Redesigning a minibinder against an archaeal EF1B nucleotide exchange domain

The surface covered by this binder was a patch of strands and loops in which acidic side chains lay beside hydrophobic ones. It belonged to a protein from unclassified Euryarchaeota containing the guanine nucleotide exchange domain of translation elongation factor EF1B (beta/delta subunit). The binder was a helical miniprotein of 72 residues.

Target sequence: MGEVIVKYKVMLDSESMNRIDTVCDEIQGIPDSVGAIQLVEKKPLAFGLMFVEVTAIIQDGEEFDNPLGKFEDHVKSFDGVTEIETLEMGRL

Starting binder: SFPQQLAAVERAYREVRGMSRAEQLQTLKELRTLMRLQRATIRKASGADRARQQRIYRQVESYEEQMQRIAN

Backbone model:
């Protein structure tokens, strides 16, 4: 079936920077059935804040109900995460 | 922290007239991102912590308005 590769910008609320390494670990722990993590990097954002850049391969086909949205919701469920933005997307 | 974030904004404000226009616009974009993430923190906070955070946020907001006027 279809595979989609997506690069995300994951942002934390401004007081949650001390959790950024934990958030990276939580993202690495996402089950492959939700999304296969390819890369997790911390990058500078603004005024001493950082964001997490995540590259994932997500299975997308007729048998999957909103797989991109479910991945995004999973990431937003981590404490401190407030926004997730698609930077790049492609079909494999 | 909010006080450290305010101090960083104040430093940027002191430098903004010496920036190129492209740098000013990028700084404003970054400042607006900071403000959005500060609001996310404030939504989770309560009591005296929220009040202190709101006071700092209003100072940051004032700097954004002043920097926007300089960039105009």
């Amino acid at each position: 079936m279809g595979e989609v590769i997506v690069k995300y910008k994951v942002m934390l609320d401004s007081e949650s920077m001390n959790r950024i390494d934990t958030v990276c670990d939580e993202i690495q722990g996402i089950p492959d059935s939700v999304g296969a993590i390819q890369l997790v990097e911390k990058k500078p954002l603004a005024f001493g804040l950082m964001f997490v850049e995540v590259t994932a391969i997500i299975q997308d086909g007729e048998e999957f109900d909103n797989p991109l949205g479910k991945f995004e919701d999973h990431v937003k469920s981590f404490d401190g995460v407030t926004e997730i933005e698609t930077l790049e997307m492609g079909r494999l | 922290s909010f006080p450290q974030q305010l101090a960083a904004v104040e430093r940027a404000y002191r430098e903004v007239r010496g920036m190129s226009r492209a740098e000013q616009l990028q700084t404003l974009k970054e400042l607006r991102t900071l403000m959005r993430l500060q609001r996310a923190t404030i939504r989770k906070a309560s009591g005296a912590d929220r009040a202190r955070q709101q006071r700092i946020y209003r100072q940051v907001e004032s700097y954004e308005e002043q920097m926007q006027r300089i960039a105009n």

All structures and outcomes here were computed rather than measured, and experiments could tell a different story.

At the start, binder helix 1 placed F2 and Q5 against target E15 and S14, and V9 and A12 against target F47. Binder helix 2 ran from the target's hydrophobic L45, A46, F47 and L49 to its D13 to E15 loop, also reaching D79, T82 and E83. Each step changed the current lead, meaning the best design up to that point, and was compared with it.

Step 1. Q38L and T41V, both in helix 2, were together predicted to impair binding. Valine still rested against target D13 and E15 but lacked threonine's hydrogen bonds to that loop, while binder residue 38 only grazed target S14 in either form. Binder Q5 also traded its hydrogen bonds with target S14 for one to the F47 backbone, and binder E30 left F47. Neither change could be blamed alone.

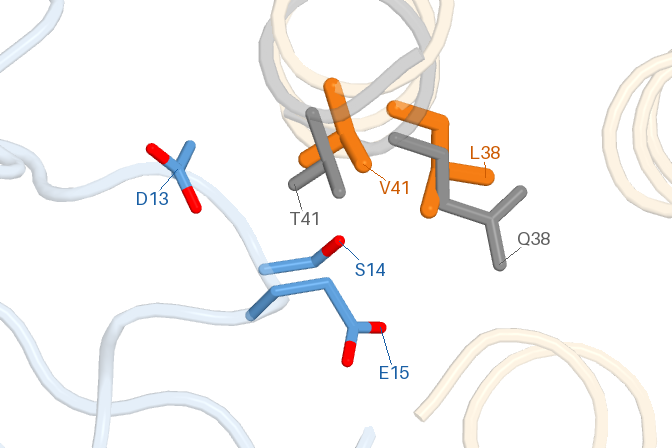
T41V and Q38L beside target D13, S14 and E15, with old side chains in gray, new ones in orange and target residues in blue. The close-ups each come from a single predicted structure, whose polar contacts are dashed; some don't hold up in repeat predictions, and the text doesn't count them.

Step 2. R36S, in helix 2, was far inferior by the score. The arginine had lain against target E83 and formed a salt bridge with it, and with serine the binder could not be placed reliably. A short, neutral side chain probably could not replace a long, positive one beside this acidic residue.

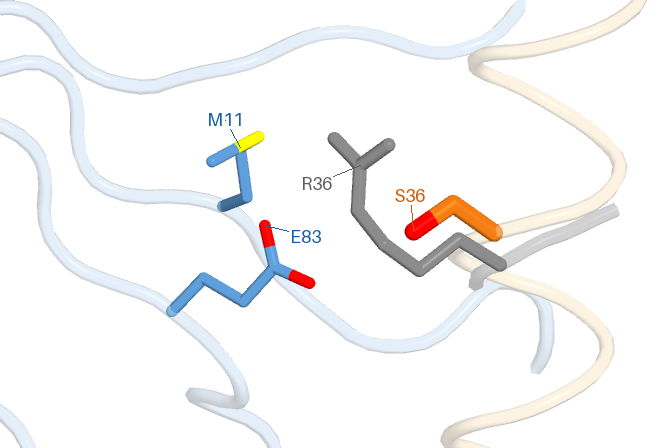
R36S with target M11 and E83.

Step 3. Pairing L37M with Q38R in helix 2 was predicted to impair binding severely. Binder L37 had contacted target D13 and S14, with a hydrogen bond between its backbone and that of S14, whereas binder Q38 had been peripheral. The variant gave no dependable complex, so the two effects could not be separated.

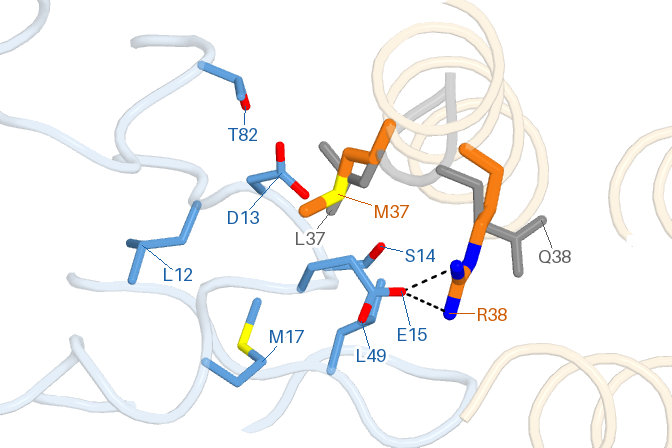
L37M and Q38R among target L12, D13, S14, E15, M17, L49 and T82.

Step 4. With Q5S and V9Y in helix 1, the design was inferior by the score. Serine lost the hydrogen bonds that glutamine had made to target S14. Tyrosine met target F47 as valine had, but the binder sat differently on the target. Either the shorter polar side chain or the bulkier ring might have caused the shift.

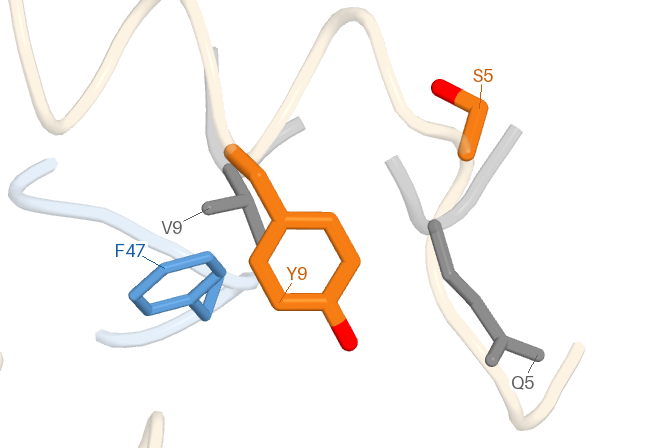
Q5S and V9Y with target F47, the old binder laid onto the new pose.

Step 5. A12G, in helix 1, was predicted to impair binding. Removing the alanine methyl group ended its contact with target F47, and binder E30 and T41 lost packing against target F47 and D13, respectively. Even this small side chain seemed to help enclose the ring, although glycine may also have loosened the helix.

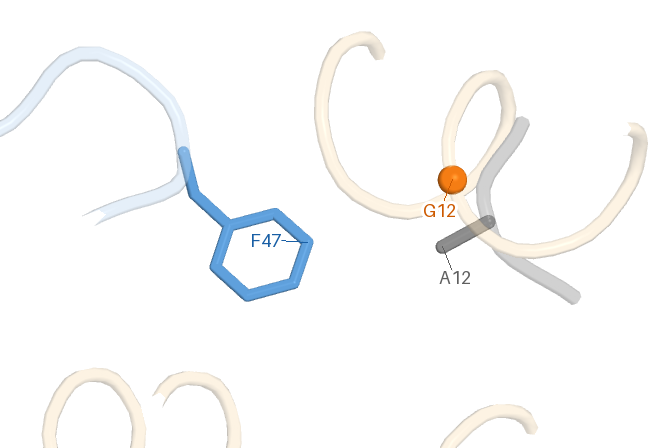
A12G beside target F47.

Step 6. R36D in helix 2 and Q53Y in helix 3 gave a design far inferior by the score. No reliable placement emerged. Binder Q53 had only brushed target E15, so the likelier cause was the aspartate, which replaced the salt bridge partner of target E83 with a like charge. That reading agreed with step 2.

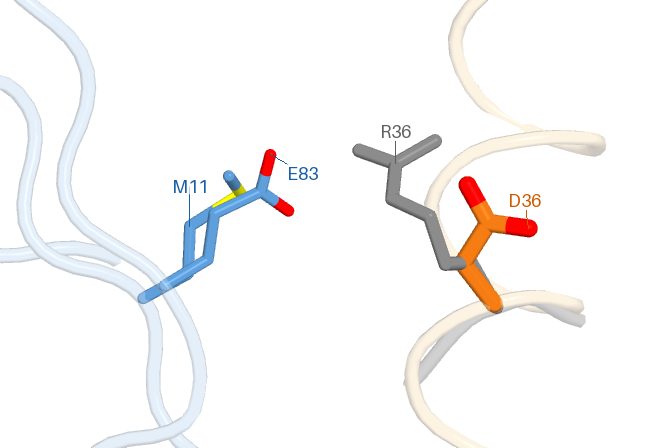
R36D with target M11 and E83.

Step 7. A8L, in helix 1, left predicted binding about the same. Leucine packed against target F47, which alanine had scarcely reached, but the added hydrophobic contact brought no clear benefit. The change was not kept.

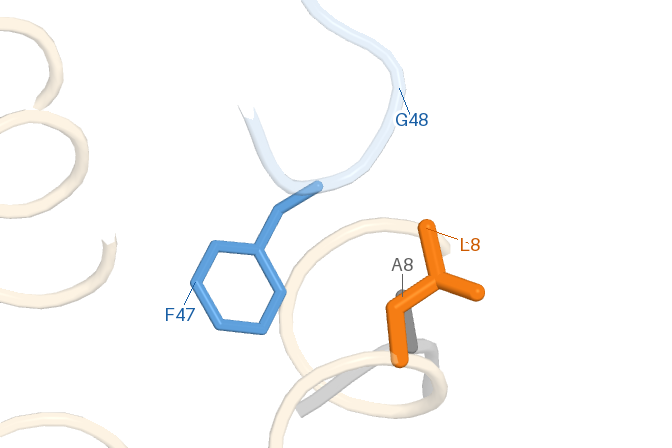
A8L beside target F47 and G48.

Step 8. L37F, in helix 2, was predicted to impair binding greatly. Leucine had fitted against target D13 and S14, but with phenylalanine the binder had no well-defined position. The rigid ring was probably too large for a spot where the two backbones came close enough to hydrogen bond.

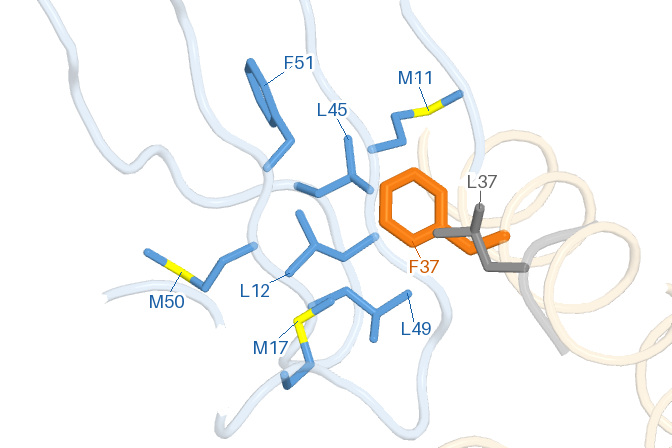
L37F among target M11, L12, M17, L45, L49, M50 and F51.

Step 9. F2M in helix 1 and L31A in helix 2 were predicted to improve binding, and the variant became the current lead. Methionine preserved the packing and backbone hydrogen bond with target E15, and alanine still touched target F47. Binder Q38 settled against target S14, while binder Q5 lost its hydrogen bond to the S14 side chain. Less bulk may have allowed a better fit, but neither change was tested alone.

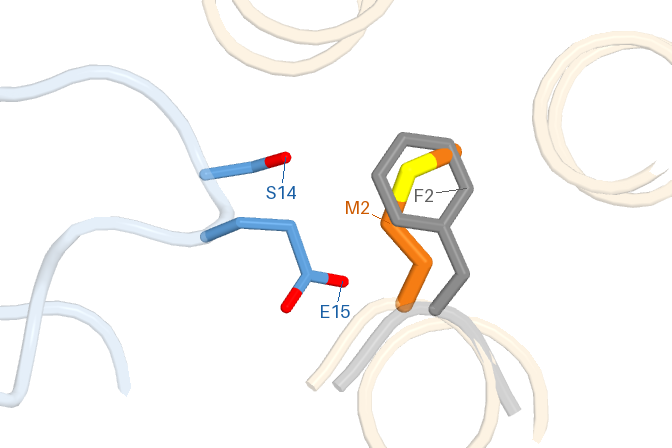
F2M beside target S14 and E15.

Step 10. A22R, in helix 2, made no appreciable difference to the score and was not carried forward. Neither side chain had a lasting contact with the target, which suggested that positive charge offered little without an acidic partner in reach.

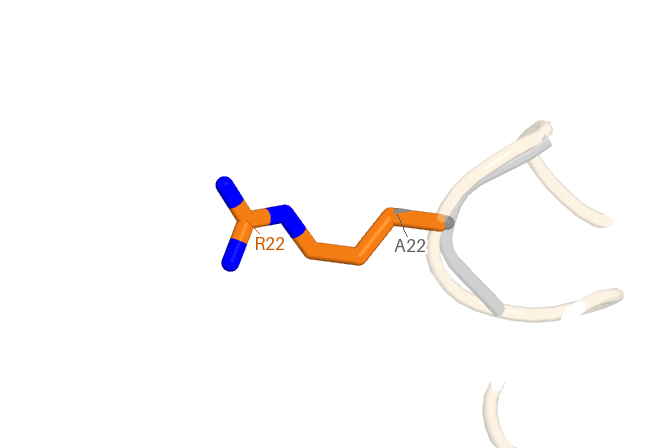
A22R, with no target residue near enough to be drawn.

Step 11. The helix 1 changes M2Q and Q5E were far inferior by the score. Binder M2 had engaged target E15, and binder Q5 had bonded to the target S14 backbone and leaned on L49. The variant could not be positioned with confidence. A new negative charge near the acidic loop was a plausible cause, though losing methionine may also have mattered.

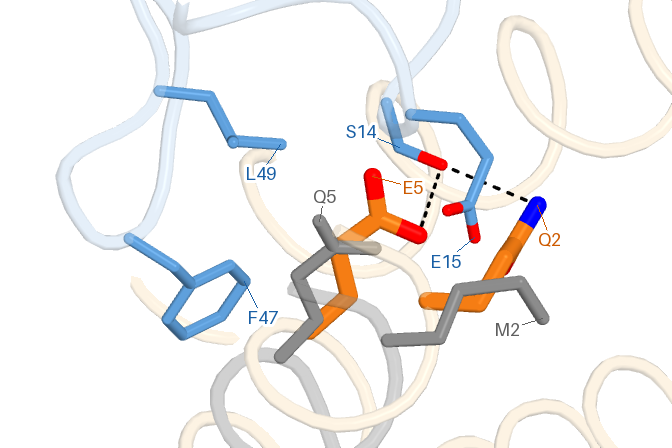
M2Q and Q5E with target S14, E15, F47 and L49.

Step 12. T41S, in helix 2, was superior by the score and joined F2M and L31A in the current lead. Serine stayed against target D13 and E15 but showed none of threonine's hydrogen bonds, so the contacts did not explain the gain. A smaller polar residue may simply have suited the loop. The result also cautioned against blaming step 1 on those lost bonds alone.

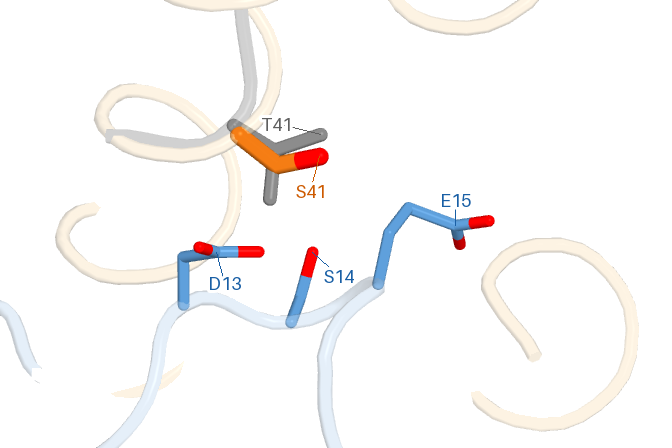
T41S beside target D13, S14 and E15.

Step 13. A8V, in helix 1, was predicted to impair binding. Alanine by now packed against target F47, and so did valine, leaving no explanation in the contacts. Since the larger leucine had been tolerated in an earlier lead, valine's branching near the backbone, which suits helices poorly, was a likelier problem than size.

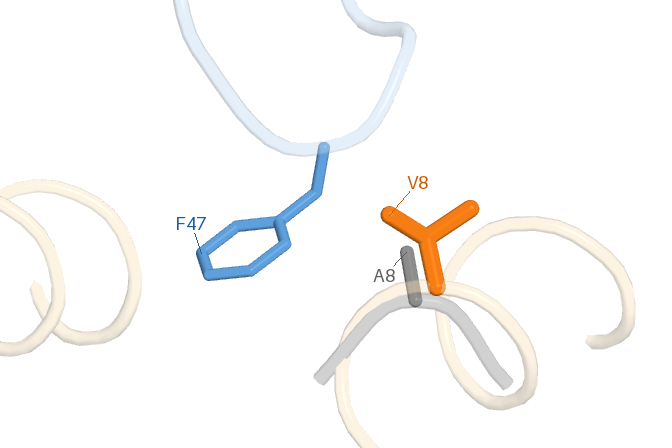
A8V beside target F47.

Step 14. By the score, L37P in helix 2 was far inferior. Leucine had contacted target M11 and D13 and kept its backbone hydrogen bond with S14, whereas proline yielded no trustworthy complex. Proline lacks a backbone NH and bends helices, so it probably disturbed the main chain as well as removing leucine's fit.

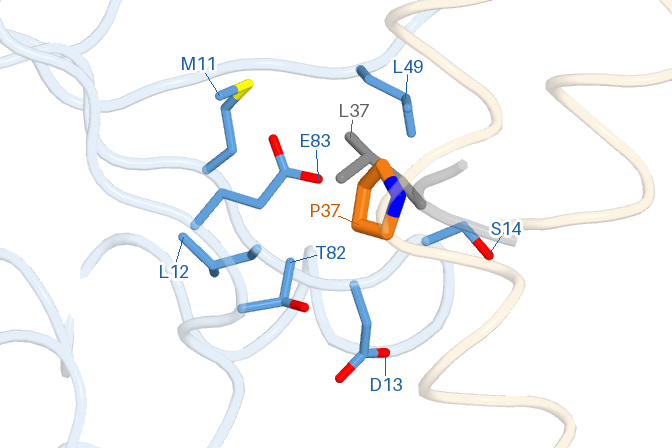
L37P laid onto the earlier design's pose, with target M11, L12, D13, S14, L49, T82 and E83.

Step 15. Combining L34M and S41L in helix 2 was predicted to impair binding sharply. Binder L34 had rested on target F47 and L49, and binder S41 on target D13 and E15, but the variant's placement was uncertain. A bulky hydrophobic group at position 41 may have crowded the acidic loop, although the effect of methionine was not isolated.

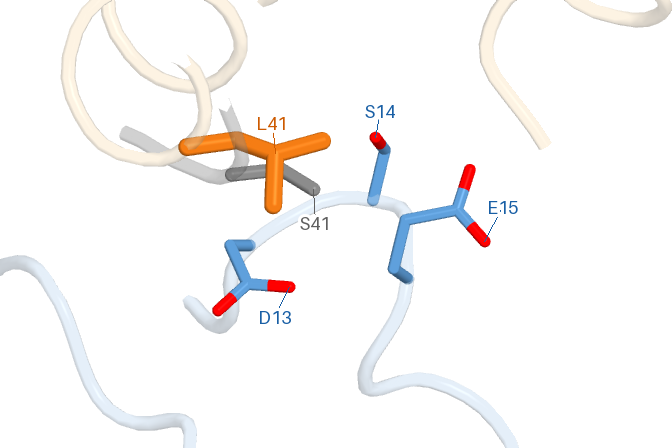
S41L beside target D13, S14 and E15.

Step 16. T33A in helix 2, together with S46D in a binder loop, was inferior by the score. Alanine gave up threonine's contact with target L45, though binder L37 regained packing against target S14. Binder residue 46 made no consistent contact in either form, which pointed toward T33A without excluding an effect of the added negative charge.

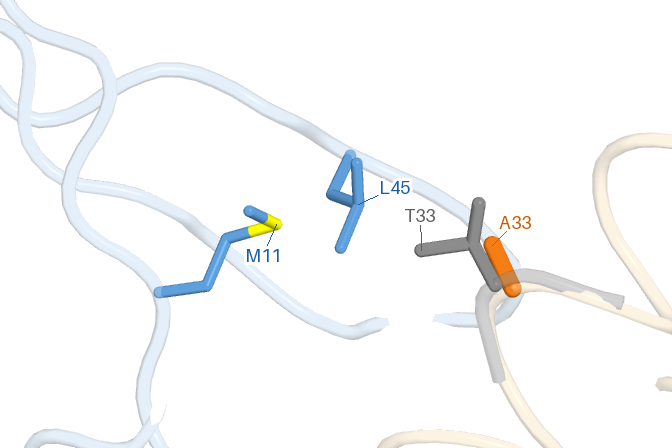
T33A with target M11 and L45.

Step 17. R36N, in helix 2, was predicted to impair binding. Asparagine retained neither the packing nor the salt bridge with target E83. The penalty was milder than with serine or aspartate in the starting design, but all three results suggested that this position needed arginine's reach and charge.

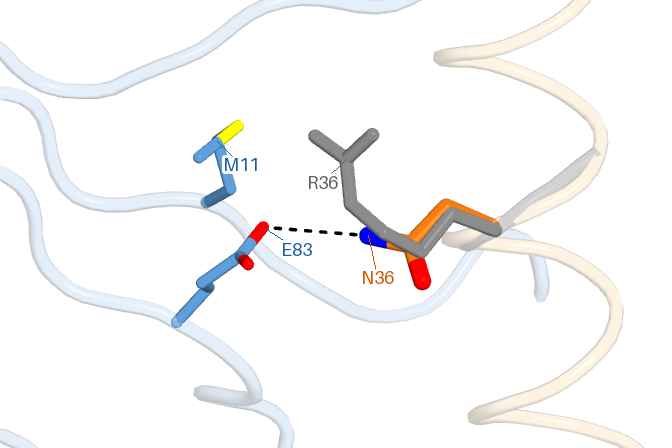
R36N with target M11 and E83.

The best design overall came from step 12 and carried F2M, L31A and T41S. It was far superior to the start by the score, and its interface was predicted with confidence.

Final binder: SMPQQLAAVERAYREVRGMSRAEQLQTLKEARTLMRLQRASIRKASGADRARQQRIYRQVESYEEQMQRIAN

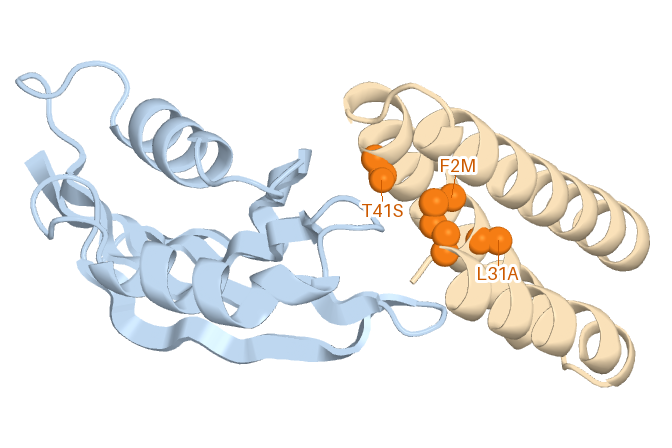
The final complex, with the target in pale blue, the binder in pale orange and side chains that differ from the start as orange spheres.

Against this target, the predictions favored a binder that surrounded target F47 with small and medium hydrophobic side chains, supplied by binder A8, V9, A12, A31 and L34, with E30 alongside and T33 on target L45. They favored positive residues within reach of acidic ones, above all binder R36 at target E83. Binder K44 bridged target D13 and D79 but was never varied. Along the target's D13 to E15 loop, the preferred binder had leucine at 37, a small serine at 41, neutral glutamine at 5 and methionine at 2, the last adopted only together with alanine at 31.

The single changes argued against shortening binder R36, putting a ring or proline at 37, or using glycine at 12 or valine at 8. Less directly, the paired changes argued against negative charge at binder positions 5 and 36 and against hydrophobic side chains at 41.